# Substitutions in a minibinder against a Vibrio AraC family regulator

The starting design is a 65-residue minibinder that lays its β-strands against an AraC family transcriptional regulator from an unclassified Vibrio. The target sequence may represent a single domain of that protein. Every structure and binding outcome described here is computed, not measured.

Target: MKTQTLEPFKIAYIRLTGPYGEGIPQAMEKIGEWAKSHDIPDANRVHIFHDDPDVTPAEACRADIGMMVPEDVETPHDIALQEIPAGEYATLRKIVTEFSQYGEMWQNLMEQIEASDSHMGDGPCFELYHTCDEQATDVSVYISLCNDQSSQKQQA

Starting design: GFELLRMFSVPIGKNKWMGMIILRDDDGNKYLIEALEDKNGKVLEISVYRLDEDYDKEFIFTIKF

Predicted starting complex, target first:
Amino acid sequence: MKTQTLEPFKIAYIRLTGPYGEGIPQAMEKIGEWAKSHDIPDANRVHIFHDDPDVTPAEACRADIGMMVPEDVETPHDIALQEIPAGEYATLRKIVTEFSQYGEMWQNLMEQIEASDSHMGDGPCFELYHTCDEQATDVSVYISLCNDQSSQKQQA
Amino acid sequence: GFELLRMFSVPIGKNKWMGMIILRDDDGNKYLIEALEDKNGKVLEISVYRLDEDYDKEFIFTIKF
């Protein structure tokens, strides 16, 4: 299992509430237009899906659609800021050419954690898109790991 | 031709994903393709939309497999 210690970093994002997928193209475009007007490179896009769609009703599911930004950036009222916490993360990185590969990456990483002595922590699980290449997507998936046994999840 | 602008997937259930592709044609028109996948990554259904200047989707057609 590959692990990485992350320094904390900020993302500028739009939170979408509703069926996963709804509003994402609009959110991506809005973040990109804002970044361009502020000379922030359109790179290091971050997606966070907070809710399990098998448990949470579709209209209540929350997705954060965002981008890594400098520490001191200011955003308009309709673009929020959050910090991805420092810590230990399990990670996989691939050049993706088919969308079926995203689910495979998440499942593979979850299986590696289950086979290890490590446990999922209370921090975020997220996708980091390193490039916006016309032919391929360079993406990492991250799962927060527990720093001690008291943080173990009960509902695996 | 078509230019690939974005390709990603979203979770829609345990072991269920919907692929999303944003394309641009030679005239600058943008399209969204949603691909519903089964648990093995097999595409069951494709829906195609045109994206207007506000990125609102306009349904064109669906194919079921």

The binder's first strand runs across the target, with Phe8 against the target's Ile24, Met28, His47 and Tyr129, and Val10 and Pro11 against its Tyr20 and Phe49. On one side, the binder's Ile21, Ala35 and Glu37 gather around the target's Phe99. On the other, the binder's Ile22, Leu32 and Tyr55 meet the helix carrying the target's Pro25.

Each candidate carries several substitutions in the binder and is compared with the current lead, initially the starting design.

## 1. F8L, K14W and E37K

The binder's Phe8 sits among the target's Ile24, Met28, His47 and Tyr129. The Lys14 backbone hydrogen-bonds to target Asp54, and Glu37 rests on target Phe99 and Ser100.

Predicted binding is greatly reduced, and the lead stands. No reliable bound arrangement emerges. Leucine may fill the space of the aromatic ring poorly, although either accompanying substitution could also be responsible.

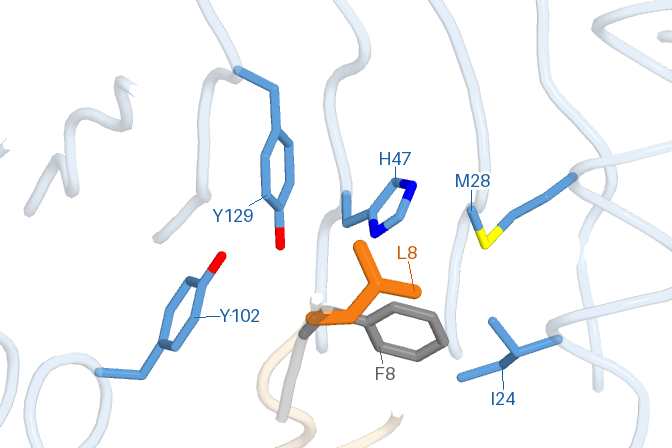
F8L is shown with target Ile24, Met28, His47, Tyr102 and Tyr129, with the old side chain gray, the new one orange and the target's residues blue. Each close-up shows one of several predicted models, with close polar atoms joined by dashes; some don't hold up in repeat predictions, and the text doesn't count them.

## 2. V10N, K14D and D56S

Val10 of the binder touches the target's Tyr20, Gly21 and Phe49. Lys14 bonds through its backbone to target Asp54, and Asp56 hydrogen-bonds to target Gln26.

The candidate scores far below the current lead and is set aside. Asn10 loses Gly21, Ser56 finds no steady partner, and the salt bridge from binder Arg6 to target Asp42 disappears. Asp14 keeps the backbone bond. A polar amide against aromatic rings and a new negative charge near Asp54 are both plausible costs.

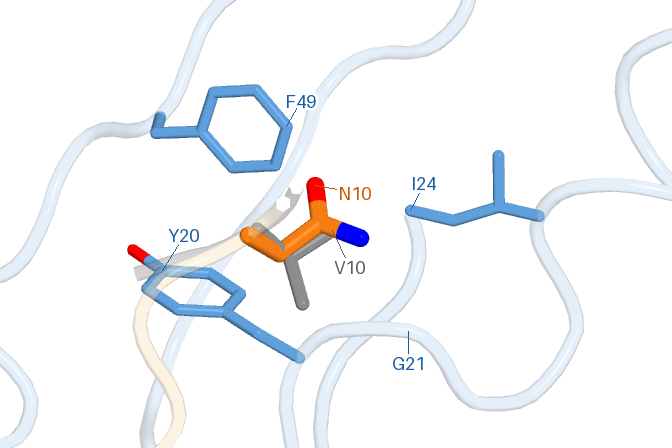
V10N is shown with target Tyr20, Gly21, Ile24 and Phe49.

## 3. E3N and M20K

The binder's Glu3 only grazes the target's Glu134, while Met20 lies against the target's Gly21.

The result is a large predicted loss, so neither substitution is kept. Asn3 settles against Glu134, but Lys20 makes little contact, and binder Leu32 leaves target Pro25. Lysine's charge may be hard to accommodate beside this largely nonpolar surface.

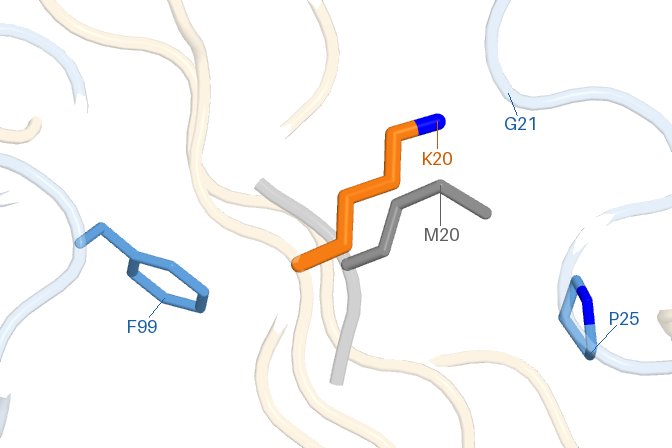
M20K is shown with target Gly21, Pro25 and Phe99.

## 4. G13N, W17L and L32F

Binder Gly13 brushes the target's Pro53 and Asp54. Trp17 covers target Gly103 and Trp106, and Leu32 meets target Pro25.

Together these substitutions are predicted to impair binding, and they are dropped. Asn13 and Phe32 have the same partners as their predecessors, whereas Leu17 no longer reaches Trp106. Glycine leaves room on a helix for a broad ring, so losing the tryptophan is a likely cost.

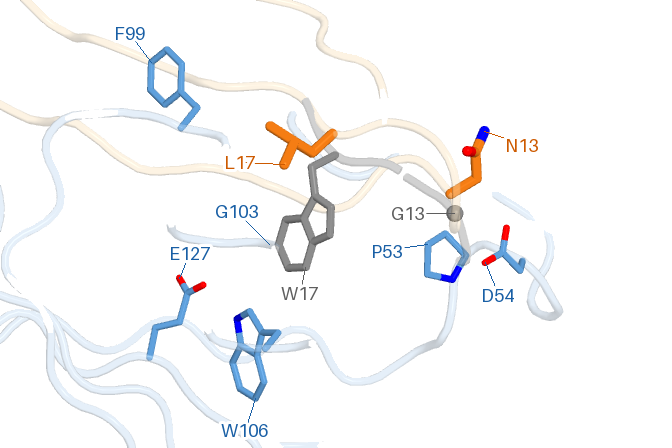
W17L and G13N are shown with target Pro53, Asp54, Phe99, Gly103, Trp106 and Glu127.

## 5. L4Y and V10Y

The binder's Leu4 leans on the target's Glu134, and Val10 occupies the patch formed by the target's Tyr20, Gly21 and Phe49.

This candidate scores below the current lead, which remains in place. Tyr4 still meets Glu134, and Tyr10 keeps valine's partners while adding target Ile24. The contacts do not explain the loss, though the larger ring may fit less comfortably.

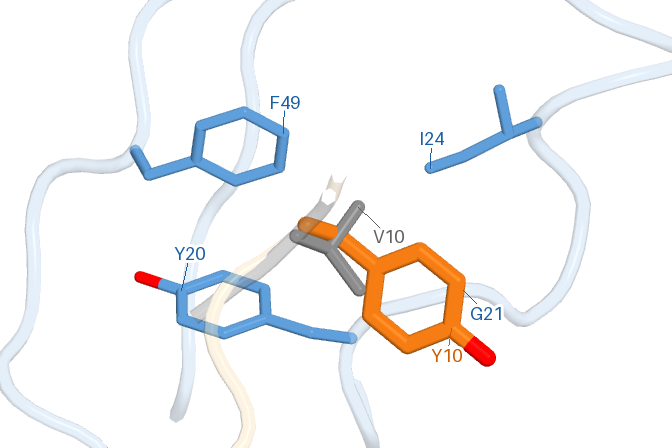
V10Y is shown with target Tyr20, Gly21, Ile24 and Phe49.

## 6. S9G, V10I and N15R

Binder Ser9 touches the target's Tyr102 and hydrogen-bonds to the backbone of its Phe99. Val10 contacts target Tyr20, Gly21 and Phe49, while Asn15 skims target Gln107.

The combination is computed to be strongly unfavorable and is discarded. Gly9 loses the hydrogen bond, Ile10 trades Gly21 for target Ile24, and Arg15 remains peripheral. Glycine probably also loosens the strand at the center of the interface.

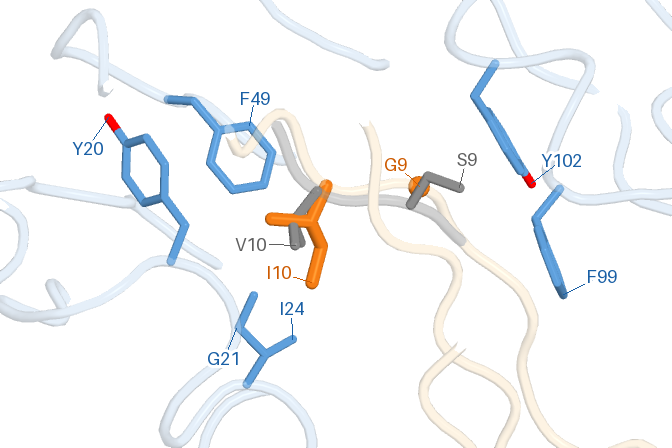
V10I and S9G are shown with target Tyr20, Gly21, Ile24, Phe49, Phe99 and Tyr102.

## 7. E3R, M7E and A35V

The binder's Glu3 lies at the fringe, near target Glu134. Met7 stretches along target Val96, Thr97 and Glu98, with a backbone hydrogen bond to Tyr102. Ala35 touches target Phe99.

Predicted binding is improved, and this candidate becomes the current lead. Glu7 gives up methionine's contacts and lies against Phe99, as does Val35, while binder Trp17 gains target Tyr102. Arg3 has no steady partner. Valine suits a strand and may cover Phe99 better, and Arg3 removes a negative charge near Glu134, but no single substitution can be credited.

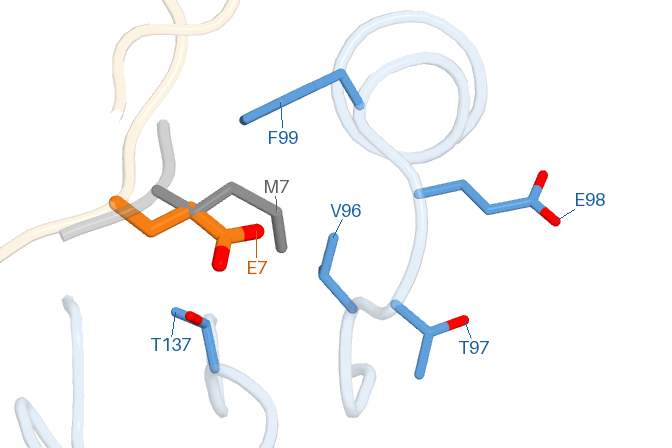
M7E is shown with target Val96, Thr97, Glu98, Phe99 and Thr137.

## 8. F8R and D56K

Phe8 of the binder nestles against target Ile24, Met28, His47 and Tyr129, and Asp56 hydrogen-bonds to target Gln26.

A large predicted loss follows, leaving the lead as it is. The candidate has no dependable placement on the target. Burying arginine's charge beside isoleucine and methionine is a likely cause, though the charge reversal at position 56 may contribute.

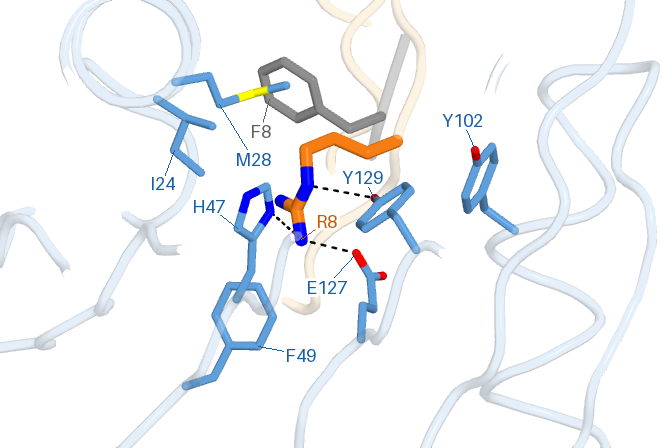
F8R is shown with target Ile24, Met28, His47, Phe49, Tyr102, Glu127 and Tyr129.

## 9. E7R, M18Q and E37N

The binder's Glu7 and Glu37 both touch the target's Phe99, and Glu37 also hydrogen-bonds to the backbone of target Ser100. Met18 lightly contacts target Tyr20 and Gly21.

Predicted binding is reduced, and the candidate is not retained. Arg7 keeps Phe99 and bonds to the backbone of target Glu134. However, Asn37 largely withdraws, Gln18 has no lasting contact, and binder Met20 leaves target Gly21 and Pro25. The lost packing appears to outweigh the new bond.

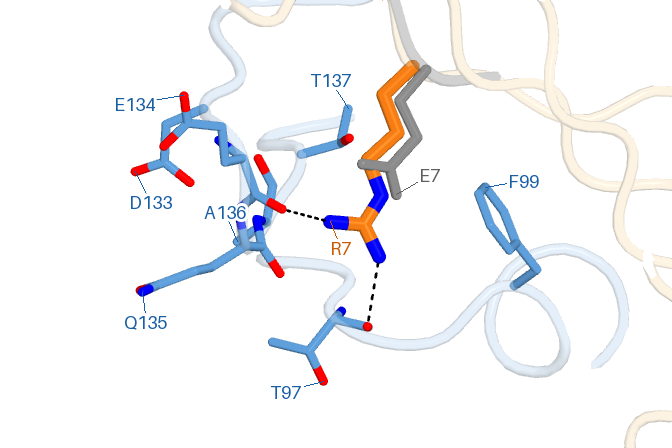
E7R is shown with target Thr97, Phe99, Asp133, Glu134, Gln135, Ala136 and Thr137.

## 10. R3K and E37L

Binder Arg3 has no steady target partner. Glu37 lies on the target's Phe99 and bonds to the backbone of its Ser100.

The pair is predicted to improve binding, and both substitutions enter the current lead. Lys3 also lacks a steady contact. Leu37 stays on Phe99 without the hydrogen bond, and binder Trp17 lets go of target Tyr102. The likeliest explanation is that a nonpolar side chain suits the phenyl ring better than a carboxylate does.

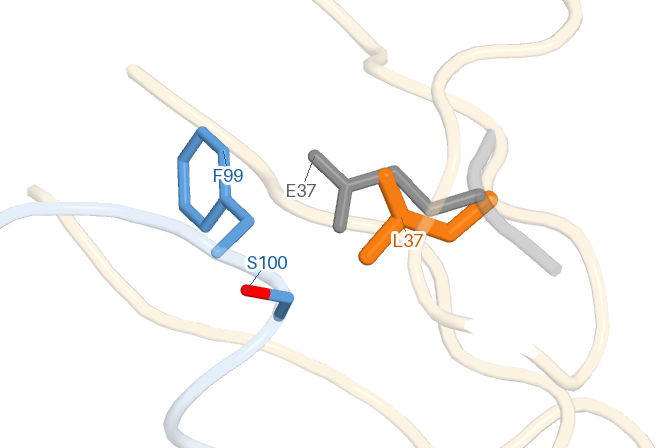
E37L is shown with target Phe99 and Ser100.

## 11. F8L, S9N and P11K

These neighbors lie in the binder's first strand. Phe8 contacts target Ile24, Met28, His47 and Tyr129, Ser9 touches target Tyr102, and Pro11 rests on target Tyr20 and Phe49.

The candidate scores far below the current lead and goes no further. Its position on the target is uncertain. This repeats the result of the earlier F8L candidate with different companions, strengthening the inference that position 8 needs its ring without proving it.

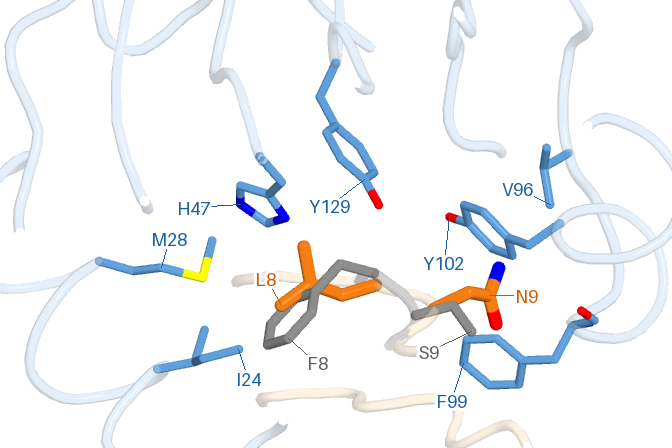
F8L and S9N, laid onto the earlier design's pose, are shown with target Ile24, Met28, His47, Val96, Phe99, Tyr102 and Tyr129.

## 12. E7Q, G19L and G41T

The binder's Glu7 touches target Phe99 and, in the current lead, hydrogen-bonds to target Thr137. Gly19 and Gly41 make only glancing contact with target Phe99 and Ser100, respectively.

Predicted binding is essentially unchanged, so the lead is kept. Gln7 hydrogen-bonds to target Tyr102, Leu19 reaches Phe99 and Tyr102, Thr41 meets Ser100, and binder Ser9 bonds to target Glu127. Meanwhile, binder Trp17 loses target Trp106 and Leu37 loses Phe99. The gains and losses may cancel.

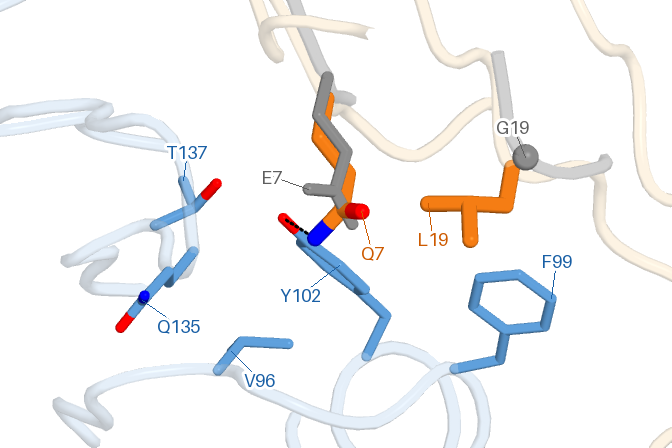
E7Q and G19L are shown with target Val96, Phe99, Tyr102, Gln135 and Thr137.

## 13. F8Y, G19I and M20Q

Binder Phe8 sits against target Ile24, Met28, His47 and Tyr129. Gly19 scarcely reaches target Phe99, and Met20 lies on target Gly21.

This set is computed to be favorable and becomes the current lead. Tyr8 preserves the ring and its partners, Ile19 contacts Phe99 and target Tyr102, and Gln20 hydrogen-bonds to the Gly21 backbone. The binder's Glu7 and Ser9 gain hydrogen bonds to target Tyr102 and Glu127, respectively. Unlike the G19L candidate, this one fills the gap while Trp17 and Leu37 keep their contacts, which may help explain the gain.

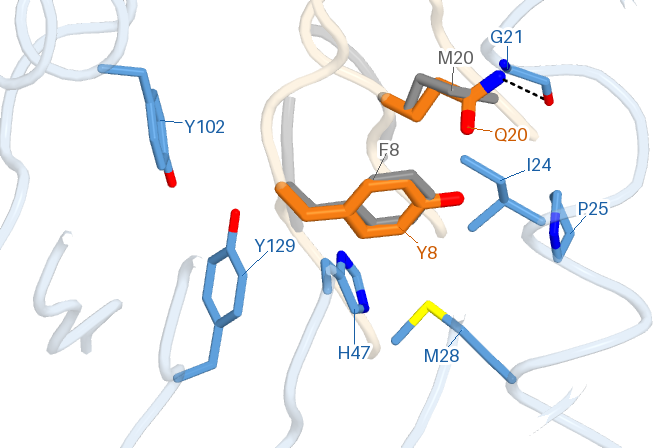
F8Y and M20Q are shown with target Gly21, Ile24, Pro25, Met28, His47, Tyr102 and Tyr129.

## 14. R6H, P11Y and Y55M

The binder's Arg6 touches target Met28 and forms a salt bridge with Asp42, close to the like-charged Arg45. Pro11 meets target Tyr20 and Phe49. Tyr55 lies along target Pro25, Gln26 and Glu29, hydrogen-bonding to the latter two.

The candidate scores about level with the current lead and does not replace it. His6 gives up the salt bridge but packs against Arg45, and Tyr11 shifts to target Pro53 and Asp54. Met55 keeps the packing and the backbone bond to Gln26, while binder Lys30 now pairs with Glu29. The new interactions seem to compensate for the old.

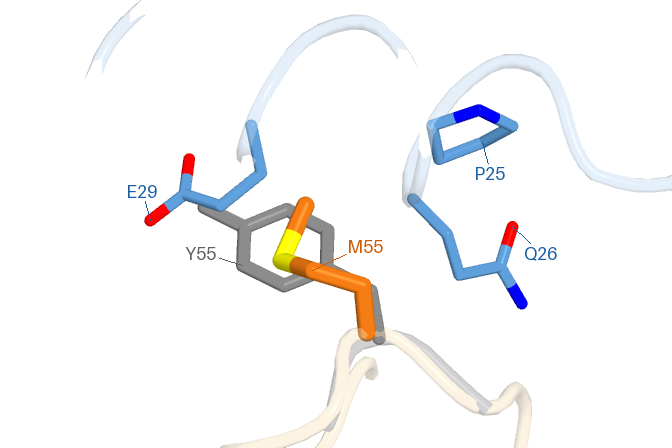
Y55M is shown with target Pro25, Gln26 and Glu29.

## 15. V10Y, G41L and Y55R

Binder Val10 contacts target Tyr20, Gly21 and Phe49, and Gly41 sits in a loop near target Ser100. Tyr55 covers target Pro25, Gln26 and Glu29.

These substitutions are predicted to impair binding severely, and none is adopted. No trustworthy complex emerges. The earlier V10Y candidate still had a defined placement, so suspicion also falls on leucine restricting the loop and arginine covering Pro25 poorly.

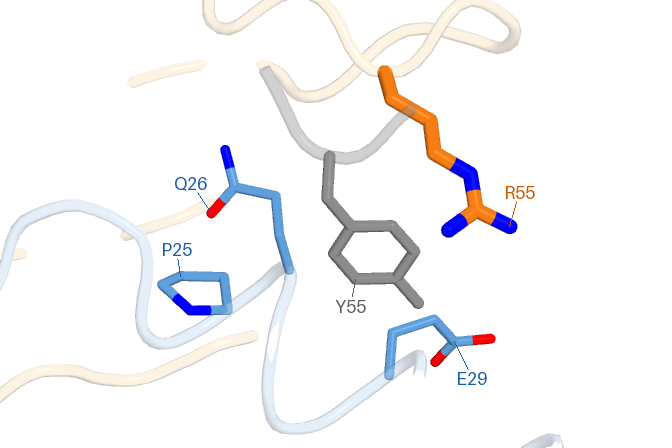
Y55R, laid onto the earlier design's pose, is shown with target Pro25, Gln26 and Glu29.

## 16. L32A, G41L and D56I

The binder's Leu32 rests on target Pro25, Gly41 just reaches target Ser100, and Asp56 hydrogen-bonds to target Gln26.

Predicted binding is sharply reduced, and the lead is unchanged. The binder's placement is again unresolved. Alanine offers Pro25 less surface, and isoleucine's side chain cannot hydrogen-bond. G41L is shared with the previous candidate, suggesting that this loop tolerates leucine poorly, although the substitution is never tested alone.

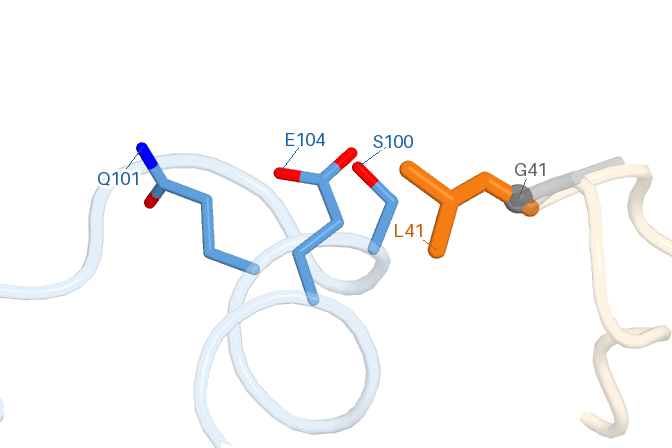
G41L, laid onto the earlier design's pose, is shown with target Ser100, Gln101 and Glu104.

## The final design

Candidate 13 is the best design overall. It differs from the start by E3K, M7E, F8Y, G19I, M20Q, A35V and E37L, scores far above it, and has a confidently predicted interface.

Final design: GFKLLREYSVPIGKNKWMIQIILRDDDGNKYLIEVLLDKNGKVLEISVYRLDEDYDKEFIFTIKF

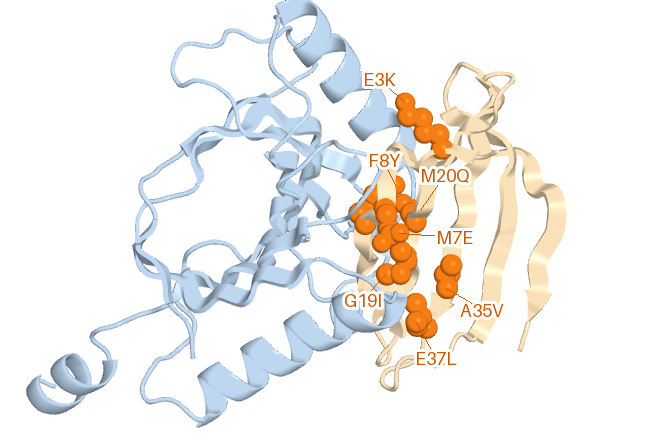
The final complex is shown with the target pale blue, the binder pale orange and the side chains that differ from the start as orange spheres.

## What this target wants from a binder

Because the substitutions come in groups, preferences at single positions are inferences. In the binder's first strand, the predictions favor an aromatic ring at position 8 against target Ile24, Met28, His47 and Tyr129. They also favor a hydrogen-bonding serine at 9 and a compact valine at 10, beside target Tyr20 and Phe49.

Around the target's Phe99, they favor nonpolar side chains at binder positions 19, 21, 35 and 37, with Trp17 covering target Gly103 and Trp106. Along the target's Pro25 helix, the best design keeps Leu32 and Tyr55 for packing, although methionine at 55 appears tolerable. Its Gln20 and Asp56 supply hydrogen bonds to target Gly21 and Gln26.

The predictions argue against leucine or arginine at binder position 8, glycine at 9, polar or larger residues at 10, lysine at 20 and leucine at 41. They also give little reason to add contacts that displace existing packing.